Single edits to a nanobody modelled against a Spirochaetota toxin

The target was a toxin from an unclassified Spirochaetota, possibly a single domain of it.

Target sequence: MNFDFNKEKNELIDKERGISFYQVIEIISEKGVLLDINHPNPEKFPNQKMFVIEIDHYTYCIPYVINNETYFLKTIYANRNFLYLLKEDANE

Starting nanobody, numbered sequentially rather than by an antibody scheme: EVQLQASGGGLVQAGGSLRLSCAASRSSSRIALMGWYRQAPGKQRELVASITSTGHIIYPDSVKGRFAISRDNAENTVYLQMNSLKPEDTAVYYCNTLTDNVRRFWGQGTQVTVSS

Folding the sequences together gives this model.
Amino acid sequence: MNFDFNKEKNELIDKERGISFYQVIEIISEKGVLLDINHPNPEKFPNQKMFVIEIDHYTYCIPYVINNETYFLKTIYANRNFLYLLKEDANE
Amino acid sequence: EVQLQASGGGLVQAGGSLRLSCAASRSSSRIALMGWYRQAPGKQRELVASITSTGHIIYPDSVKGRFAISRDNAENTVYLQMNSLKPEDTAVYYCNTLTDNVRRFWGQGTQVTVSS
């Protein structure tokens, strides 16, 4: 499974949010994803899919496209709307 | 290509401490992420700790508060300080790197054995 991303975007996300695509790739590779779905806004992003992952007990969304069997990651953002995926394991 | 040389494993009593180190060879690519994984017999390999070149760290709950990862960017070396060791920490520990062009390299592994 091959990953790629824009390196300038990675530096911006790292500086602004304290998270990098390198950590995301590690989590996907070693722990897997909570969801792998079509992008929830298909009119604006018709060819994008989205990973949902857990980082440090919180849920993050990773929009991506597939180019020549490479997963190209677009961005990383926290999203509380997926927190329910963590609470089911804890019997909330 | 990145070659990894790990050291510091051994036998220790429960409650004790060990310090692992792993030096990466020089490479044309920068090393974006360094980490430690472990594998006990009959179990899947699991992440123990990872650290980016900018200092962002991940620990799973099983080691959080007991293990500390650090890295020396100038020497391309990653360290794992393991405190309050438990028999459940017994495993082969592997260092690992991810380069900035997203290539992964593994060390040979070092045995850590924690006796009760």
């Amino acid at each position: 499974m091959n990953f790629d991303f824009n390196k300038e975007k990675n530096e911006l996300i790292d500086k602004e949010r304290g998270i990098s695509f390198y950590q995301v790739i590690e989590i996907i590779s070693e722990k897997g994803v909570l969801l792998d779905i079509n992008h929830p806004n298909p009119e604006k992003f018709p060819n994008q899919k989205m990973f949902v992952i857990e980082i440090d007990h919180y849920t993050y969304c990773i929009p991506y496209v597939i180019n020549n069997e490479t997963y190209f990651l677009k961005t990383i953002y926290a999203n509380r709307n997926f927190l329910y995926l963590l609470k089911e394991d804890a019997n909330e | 290509e990145v070659q990894l040389q790990a050291s510091g494993g051994g036998l220790v009593q429960a409650g004790g401490s060990l310090r692992l180190s792993c030096a990466a060879s020089r490479s044309s690519s920068r090393i974006a992420l360094m980490g430690w994984y472990r594998q006990a017999p009959g179990k899947q390999r699991e992440l123990v700790a990872s650290i980016t070149s900018t200092g962002h760290i991940i620990y799973p709950d099983s080691v959080k508060g007991r293990f500390a990862i650090s890295r020396d960017n100038a020497e391309n070396t990653v360290y794992l300080q393991m405190n309050s060791l438990k028999p459940e920490d017994t495993a082969v520990y592997y260092c690992n790197t991810l380069t900035d062009n997203v290539r992964r390299f593994w060390g040979q592994g070092t045995q850590v054995t924690v006796s009760s």

All structures were computed, so every effect on binding is a prediction and not a measurement.

The first variant carried T52->Q in CDR2, where the threonine rested against the target's Q23. Predicted affinity after this edit stood far below that of the starting design. The variant could not be placed on the target with confidence, perhaps because the longer glutamine did not fit a space suited to threonine.

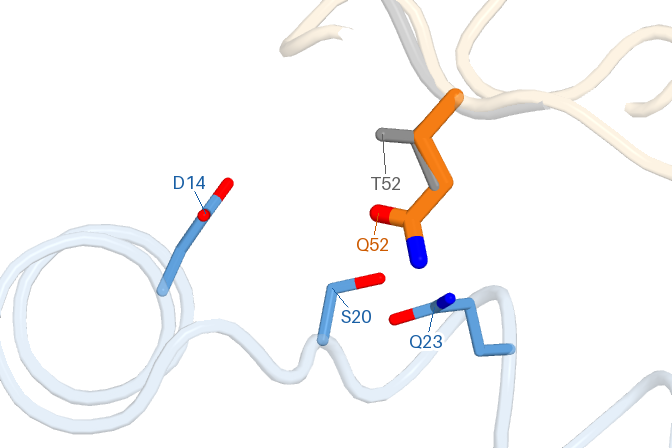
T52->Q laid onto the earlier pose near target D14, S20 and Q23, with the old side chain gray, the new one orange and target residues blue. These views use one predicted model apiece and draw its polar contacts as dashes; the description keeps to bonds found in a majority of the models.

R104->K changed a CDR3 arginine that only grazed the target's E26 and S29. The edit reinforced the modelled interaction and was carried forward. The lysine formed a salt bridge with target E30, suggesting that its compact charged tip suited this acidic stretch of helix. In the framework, Y37, D61 and W106 gained packing against target E26, H57 and E30, respectively, while L47 lost its contact with E26.

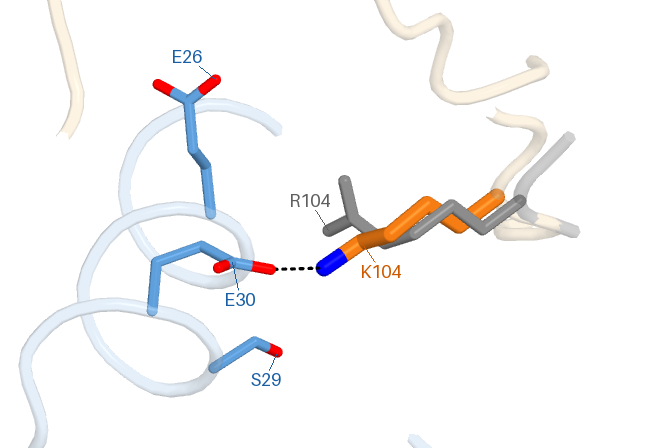
R104->K beside target E26, S29 and E30.

V102->L enlarged a CDR3 residue that lay against the target's F5 and I25. With leucine in place, predicted binding was about the same as for the best design so far, and valine was retained. The leucine also reached target F3 and Y22, but the binder's W106 came away from E30, which may have offset the extra hydrophobic contact.

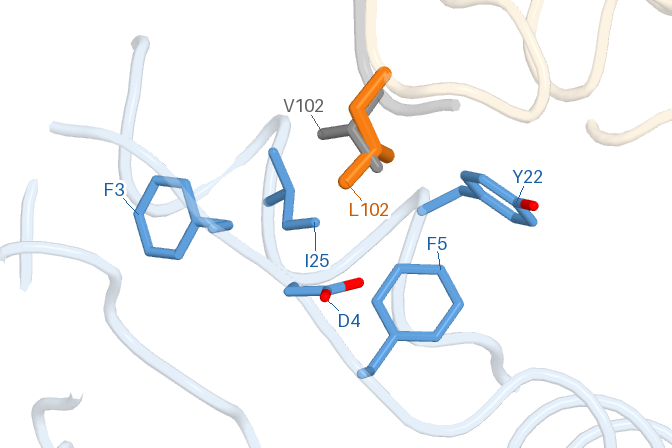
V102->L with target F3, D4, F5, Y22 and I25.

L98->A shortened the CDR3 leucine that packed against the target's Y22 and I25. This edit was expected to lower affinity sharply and was not kept. No reliable binding mode emerged. A methyl group probably could not cover the nonpolar surface that leucine had buried.

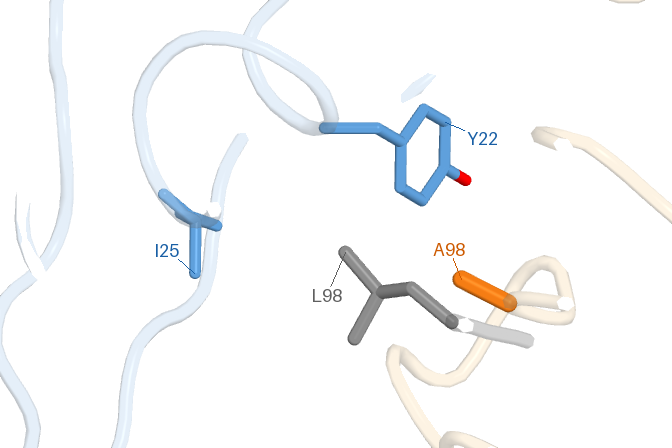
L98->A next to target Y22 and I25.

L98->G removed the same side chain from target Y22 and I25 altogether. Computed affinity fell far below that of the best design so far, and leucine stayed. The pose was again uncertain. Together with the alanine variant, this pointed to a need for hydrophobic bulk here, although glycine may also have loosened the loop.

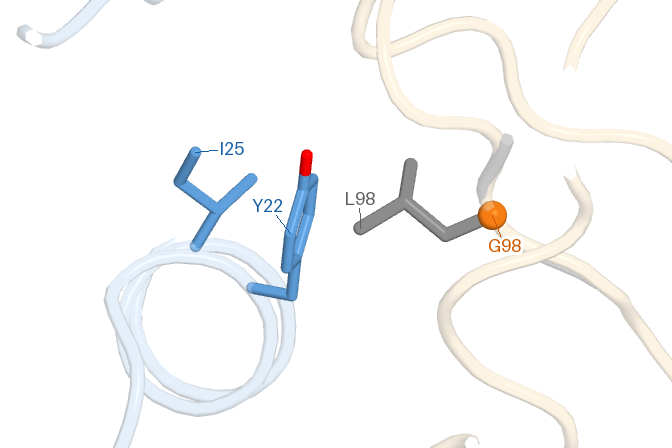
L98->G superposed on the earlier pose, with target Y22 and I25.

I58->K introduced a positive charge in CDR2, where isoleucine leaned on the target's Q23. The predicted interaction was severely undermined, and the edit was dropped. The model gave no dependable arrangement of the two chains. A likely cost was the partial burial of a charge where a nonpolar side chain had been.

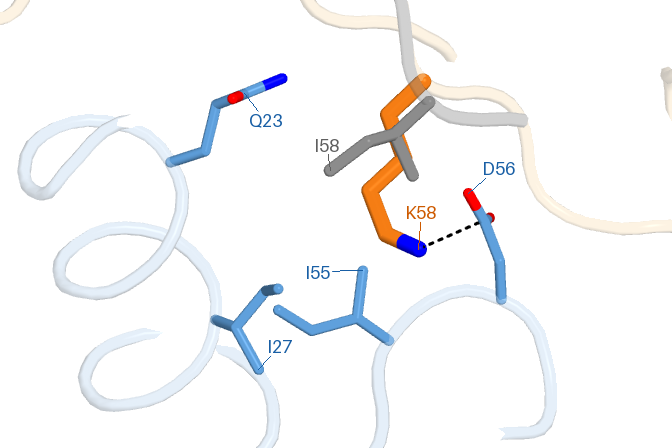
I58->K near target Q23, I27, I55 and D56.

S50->K replaced a CDR2 serine that was hydrogen-bonded to the target's E26. With this edit, binding was predicted to be much weaker than for the best design so far, so serine remained. The complex had no well-defined pose. Although lysine complements glutamate in charge, it may have been too long for a site that held only a serine.

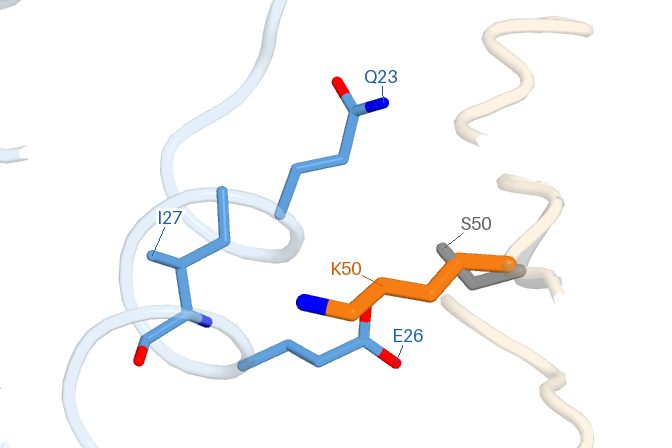
S50->K overlaid on the earlier pose, with target Q23, E26 and I27.

I58->L exchanged the isoleucine touching target Q23 for its isomer. The edit was expected to leave affinity essentially intact and was not adopted. Leucine packed against target I27 instead, and the binder's V102 picked up a contact with F3. Set against the lysine result, this suggested that nonpolar character mattered more at position 58 than the exact branching.

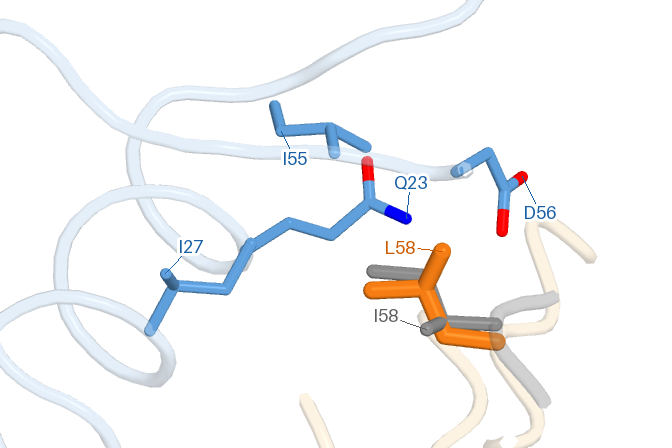
I58->L among target Q23, I27, I55 and D56.

S50->D put a carboxylate in place of the hydroxyl bonded to the target's E26. Predicted affinity stood far below that of the best design so far, and the variant was discarded. No trustworthy pose was obtained. Repulsion from E26 was plausible, but since lysine had also fared badly, the broader inference was that this site favored a small, uncharged residue.

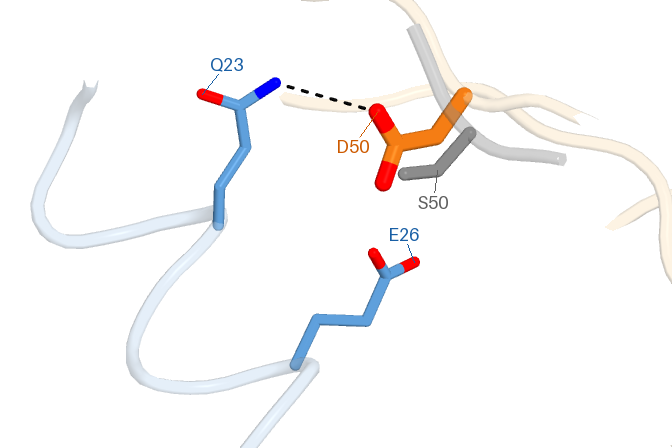
S50->D beside target Q23 and E26.

H56->R altered a CDR2 histidine that hydrogen-bonded to the target's D14 and lay against G18. Owing to this edit, the computed interaction was strengthened, and R104->K/H56->R became the best design so far. Arginine kept the G18 contact, formed a salt bridge with D14 and hydrogen-bonded to the D14 backbone. Its full positive charge and several donors probably served the aspartate better than a mostly neutral histidine had.

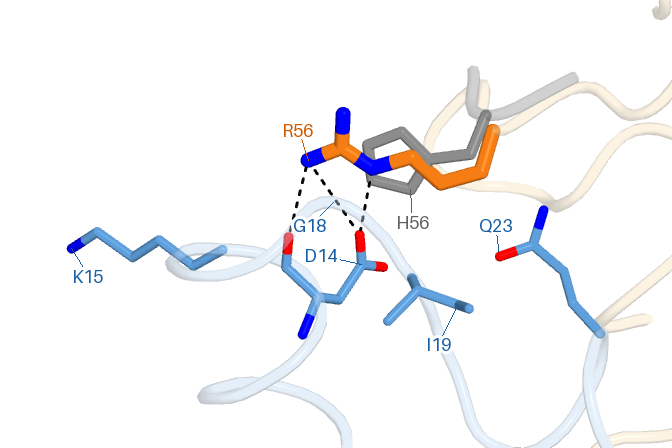
H56->R with target D14, K15, G18, I19 and Q23.

D100->L replaced a CDR3 aspartate linked to the target's Y22 by a backbone hydrogen bond. With leucine there, modelled binding was far weaker than for the best design so far, and the edit was rejected. The hydrogen bond persisted and the leucine added packing against Y22, so the contacts did not explain the decline. The aspartate may have contributed through its charge or by shaping the loop.

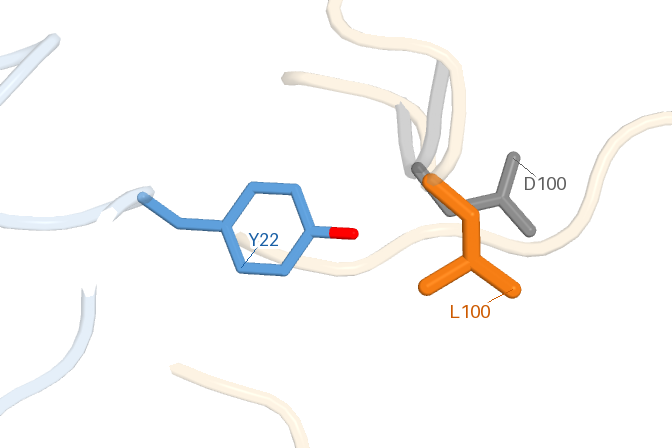
D100->L next to target Y22.

D100->I placed a beta-branched hydrophobic residue at the same backbone link to target Y22. It was expected to reduce affinity greatly, and aspartate was kept. This time the binder's position on the target was unresolved. The two results suggested that losing the carboxylate was costly, with branching near the backbone possibly adding strain.

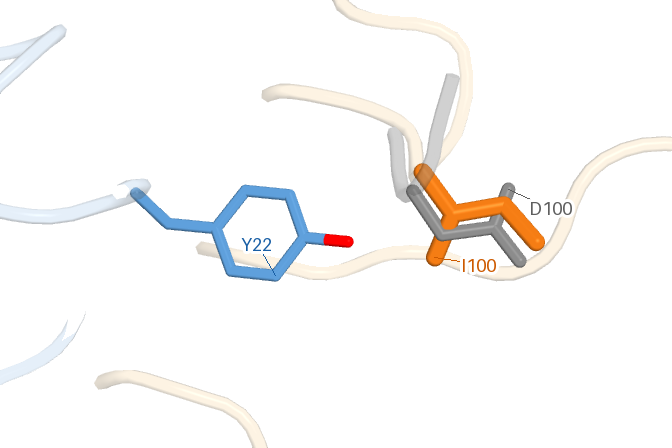
D100->I laid onto the earlier pose, with target Y22.

L33->R changed a CDR1 leucine that packed against the target's Y22, Q23 and E26. Affinity was predicted to lie far below that of the best design so far, and the edit went no further. No convincing complex was modelled. Despite the nearby glutamate, a flexible charged side chain was probably a poor substitute for nonpolar packing against the helix.

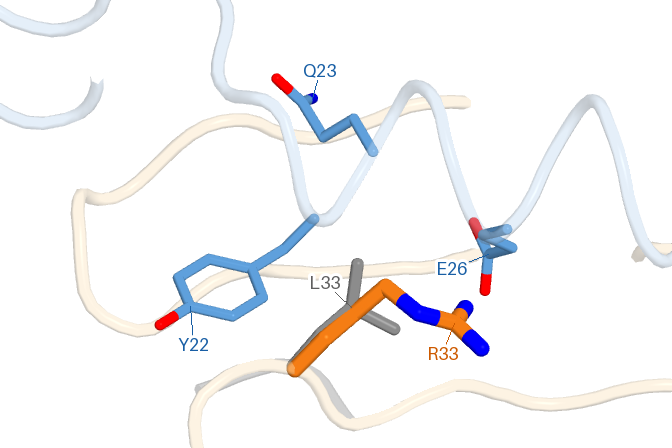
L33->R superposed on the earlier pose, with target Y22, Q23 and E26.

V102->P replaced the valine that touched target F5 and I25. The edit undermined the predicted interaction, though less drastically than L33->R, and was not retained. Proline contacted target F3, F5, Y22 and I25, as leucine had, and the binder's N101 gained a backbone hydrogen bond to K7. The added contacts did not account for the loss, which may have reflected proline's restriction of the CDR3 backbone.

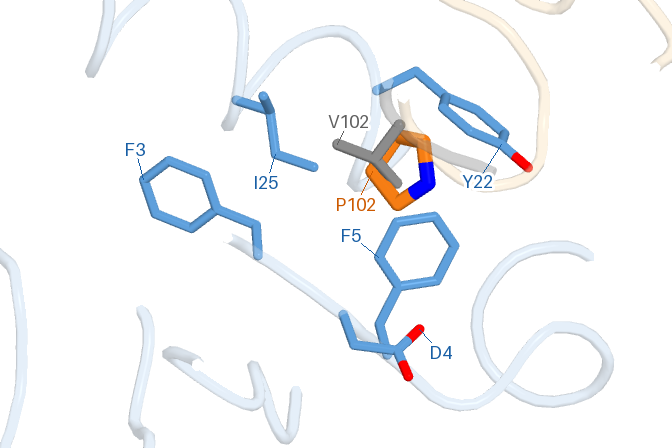
V102->P among target F3, D4, F5, Y22 and I25.

D100->E lengthened the acidic residue whose backbone bond tied it to target Y22. With glutamate in place, computed binding roughly matched that of the best design so far, which was left unchanged. The backbone bond remained and the side chain packed against Y22. Leucine had made the same contacts with a much poorer outcome, so charge or polarity seemed to be what counted here.

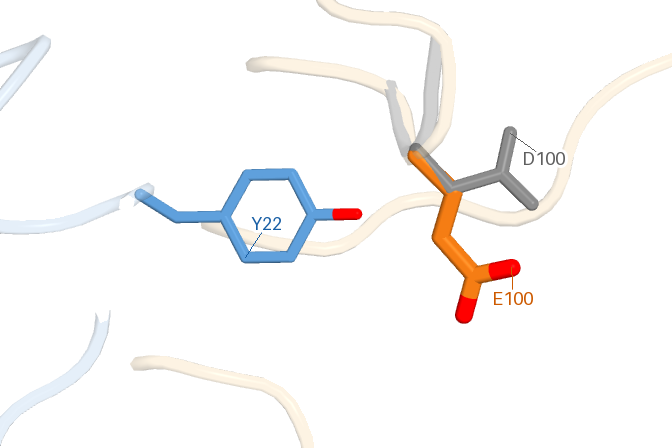
D100->E beside target Y22.

T52->H brought a ring to the position where threonine met the target's Q23. The edit was expected to lower affinity substantially, and threonine was kept. As with glutamine, no pose could be assigned with confidence. Both replacements were polar but larger than threonine, which suggested that room was limited.

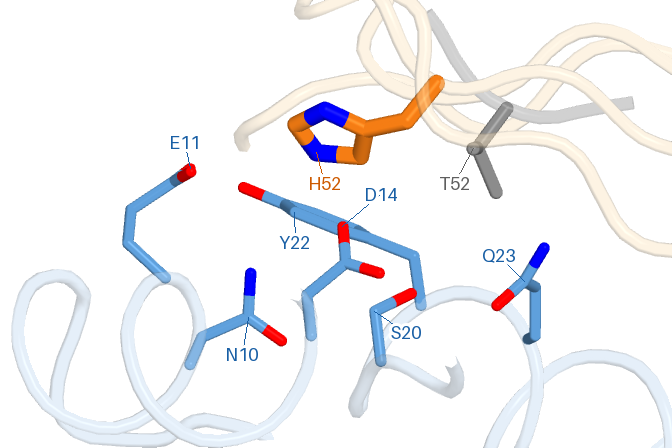
T52->H near target N10, E11, D14, S20, Y22 and Q23.

L33->V shortened the leucine lying across target Y22, Q23 and E26. Modelled affinity stood far below that of the best design so far, and the variant was set aside. Its placement on the target was unreliable. Nonpolar character alone appeared insufficient, probably because valine lacked the reach to span these residues.

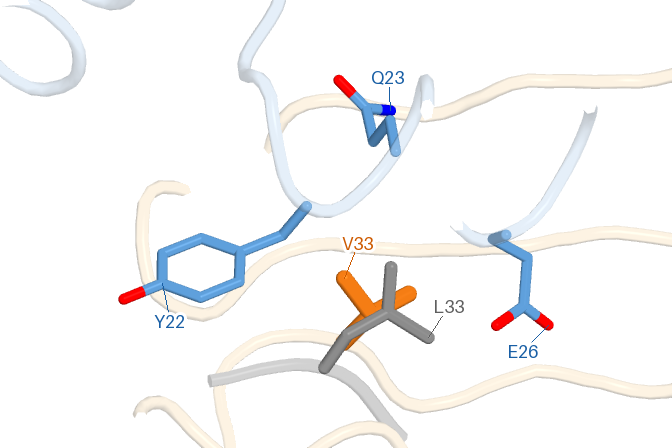
L33->V next to target Y22, Q23 and E26.

L33->Y placed an aromatic ring at that leucine's contact with target Y22, Q23 and E26. The predicted interaction was reinforced, and the edit was carried forward. Tyrosine kept these contacts while the binder's partners for E26 changed: N96 gained a hydrogen bond to it, L98 packing and K104 a salt bridge, whereas S50 lost its hydrogen bond and Y37 its packing. Binder V102 also lost touch with target I25. A broad, uncharged ring probably filled the site better than leucine, without valine's short reach or arginine's charge, and the rearrangement around E26 may have contributed.

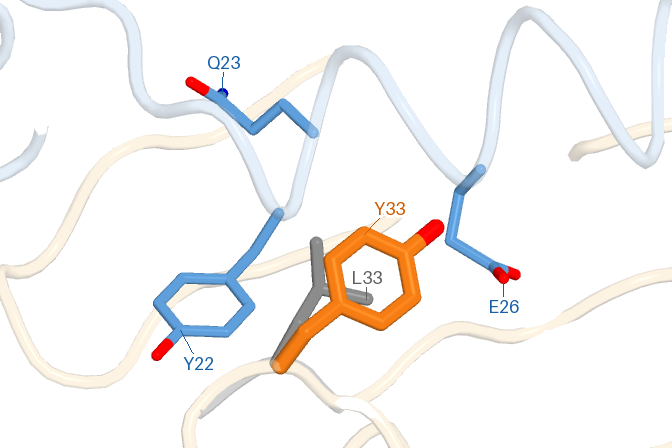
L33->Y with target Y22, Q23 and E26.

The best design overall carried L33->Y/H56->R/R104->K. It had a confidently modelled interface and was predicted to bind far better than the starting nanobody.

Final sequence: EVQLQASGGGLVQAGGSLRLSCAASRSSSRIAYMGWYRQAPGKQRELVASITSTGRIIYPDSVKGRFAISRDNAENTVYLQMNSLKPEDTAVYYCNTLTDNVRKFWGQGTQVTVSS

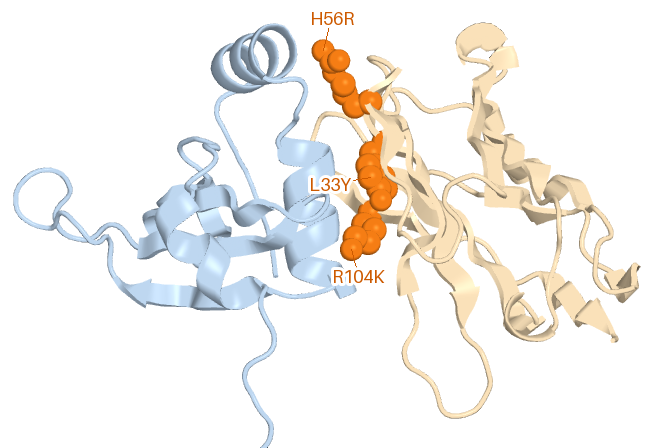
The whole final complex, with the target pale blue, the binder pale orange and side chains that differ from the start as orange spheres.

The predictions favored a binder that covered the target's helix from Y22 to E30 with substantial uncharged side chains and met the surrounding acids with positive charges. Tyrosine was preferred at binder position 33, across target Y22, Q23 and E26, and leucine at 98, against Y22, I25 and E26. Isoleucine or leucine suited position 58, and valine or leucine suited 102, beside target F3 and F5. Arginine at 56 paired with target D14, and lysine at 104 with E26 and E30. Positions 50 and 52 did best with their original serine and threonine, and position 100 with an acidic residue.

Other binder residues supported the final model but were never varied. A32 packed against target Y22, T54 hydrogen-bonded to D14, and Y37 and N96 hydrogen-bonded to E26. The framework also contributed R45 and W106 at target E30, D61 at target H57 and K64 at target D56.

The predictions disfavored shrinking binder positions 33 or 98, enlarging 52, placing either charge at 50 or a positive charge at 33 or 58, making 100 hydrophobic, and putting proline at 102. Neither a nearby acid on the target nor additional contacts guaranteed a predicted gain, as size and backbone shape apparently had to suit the site as well.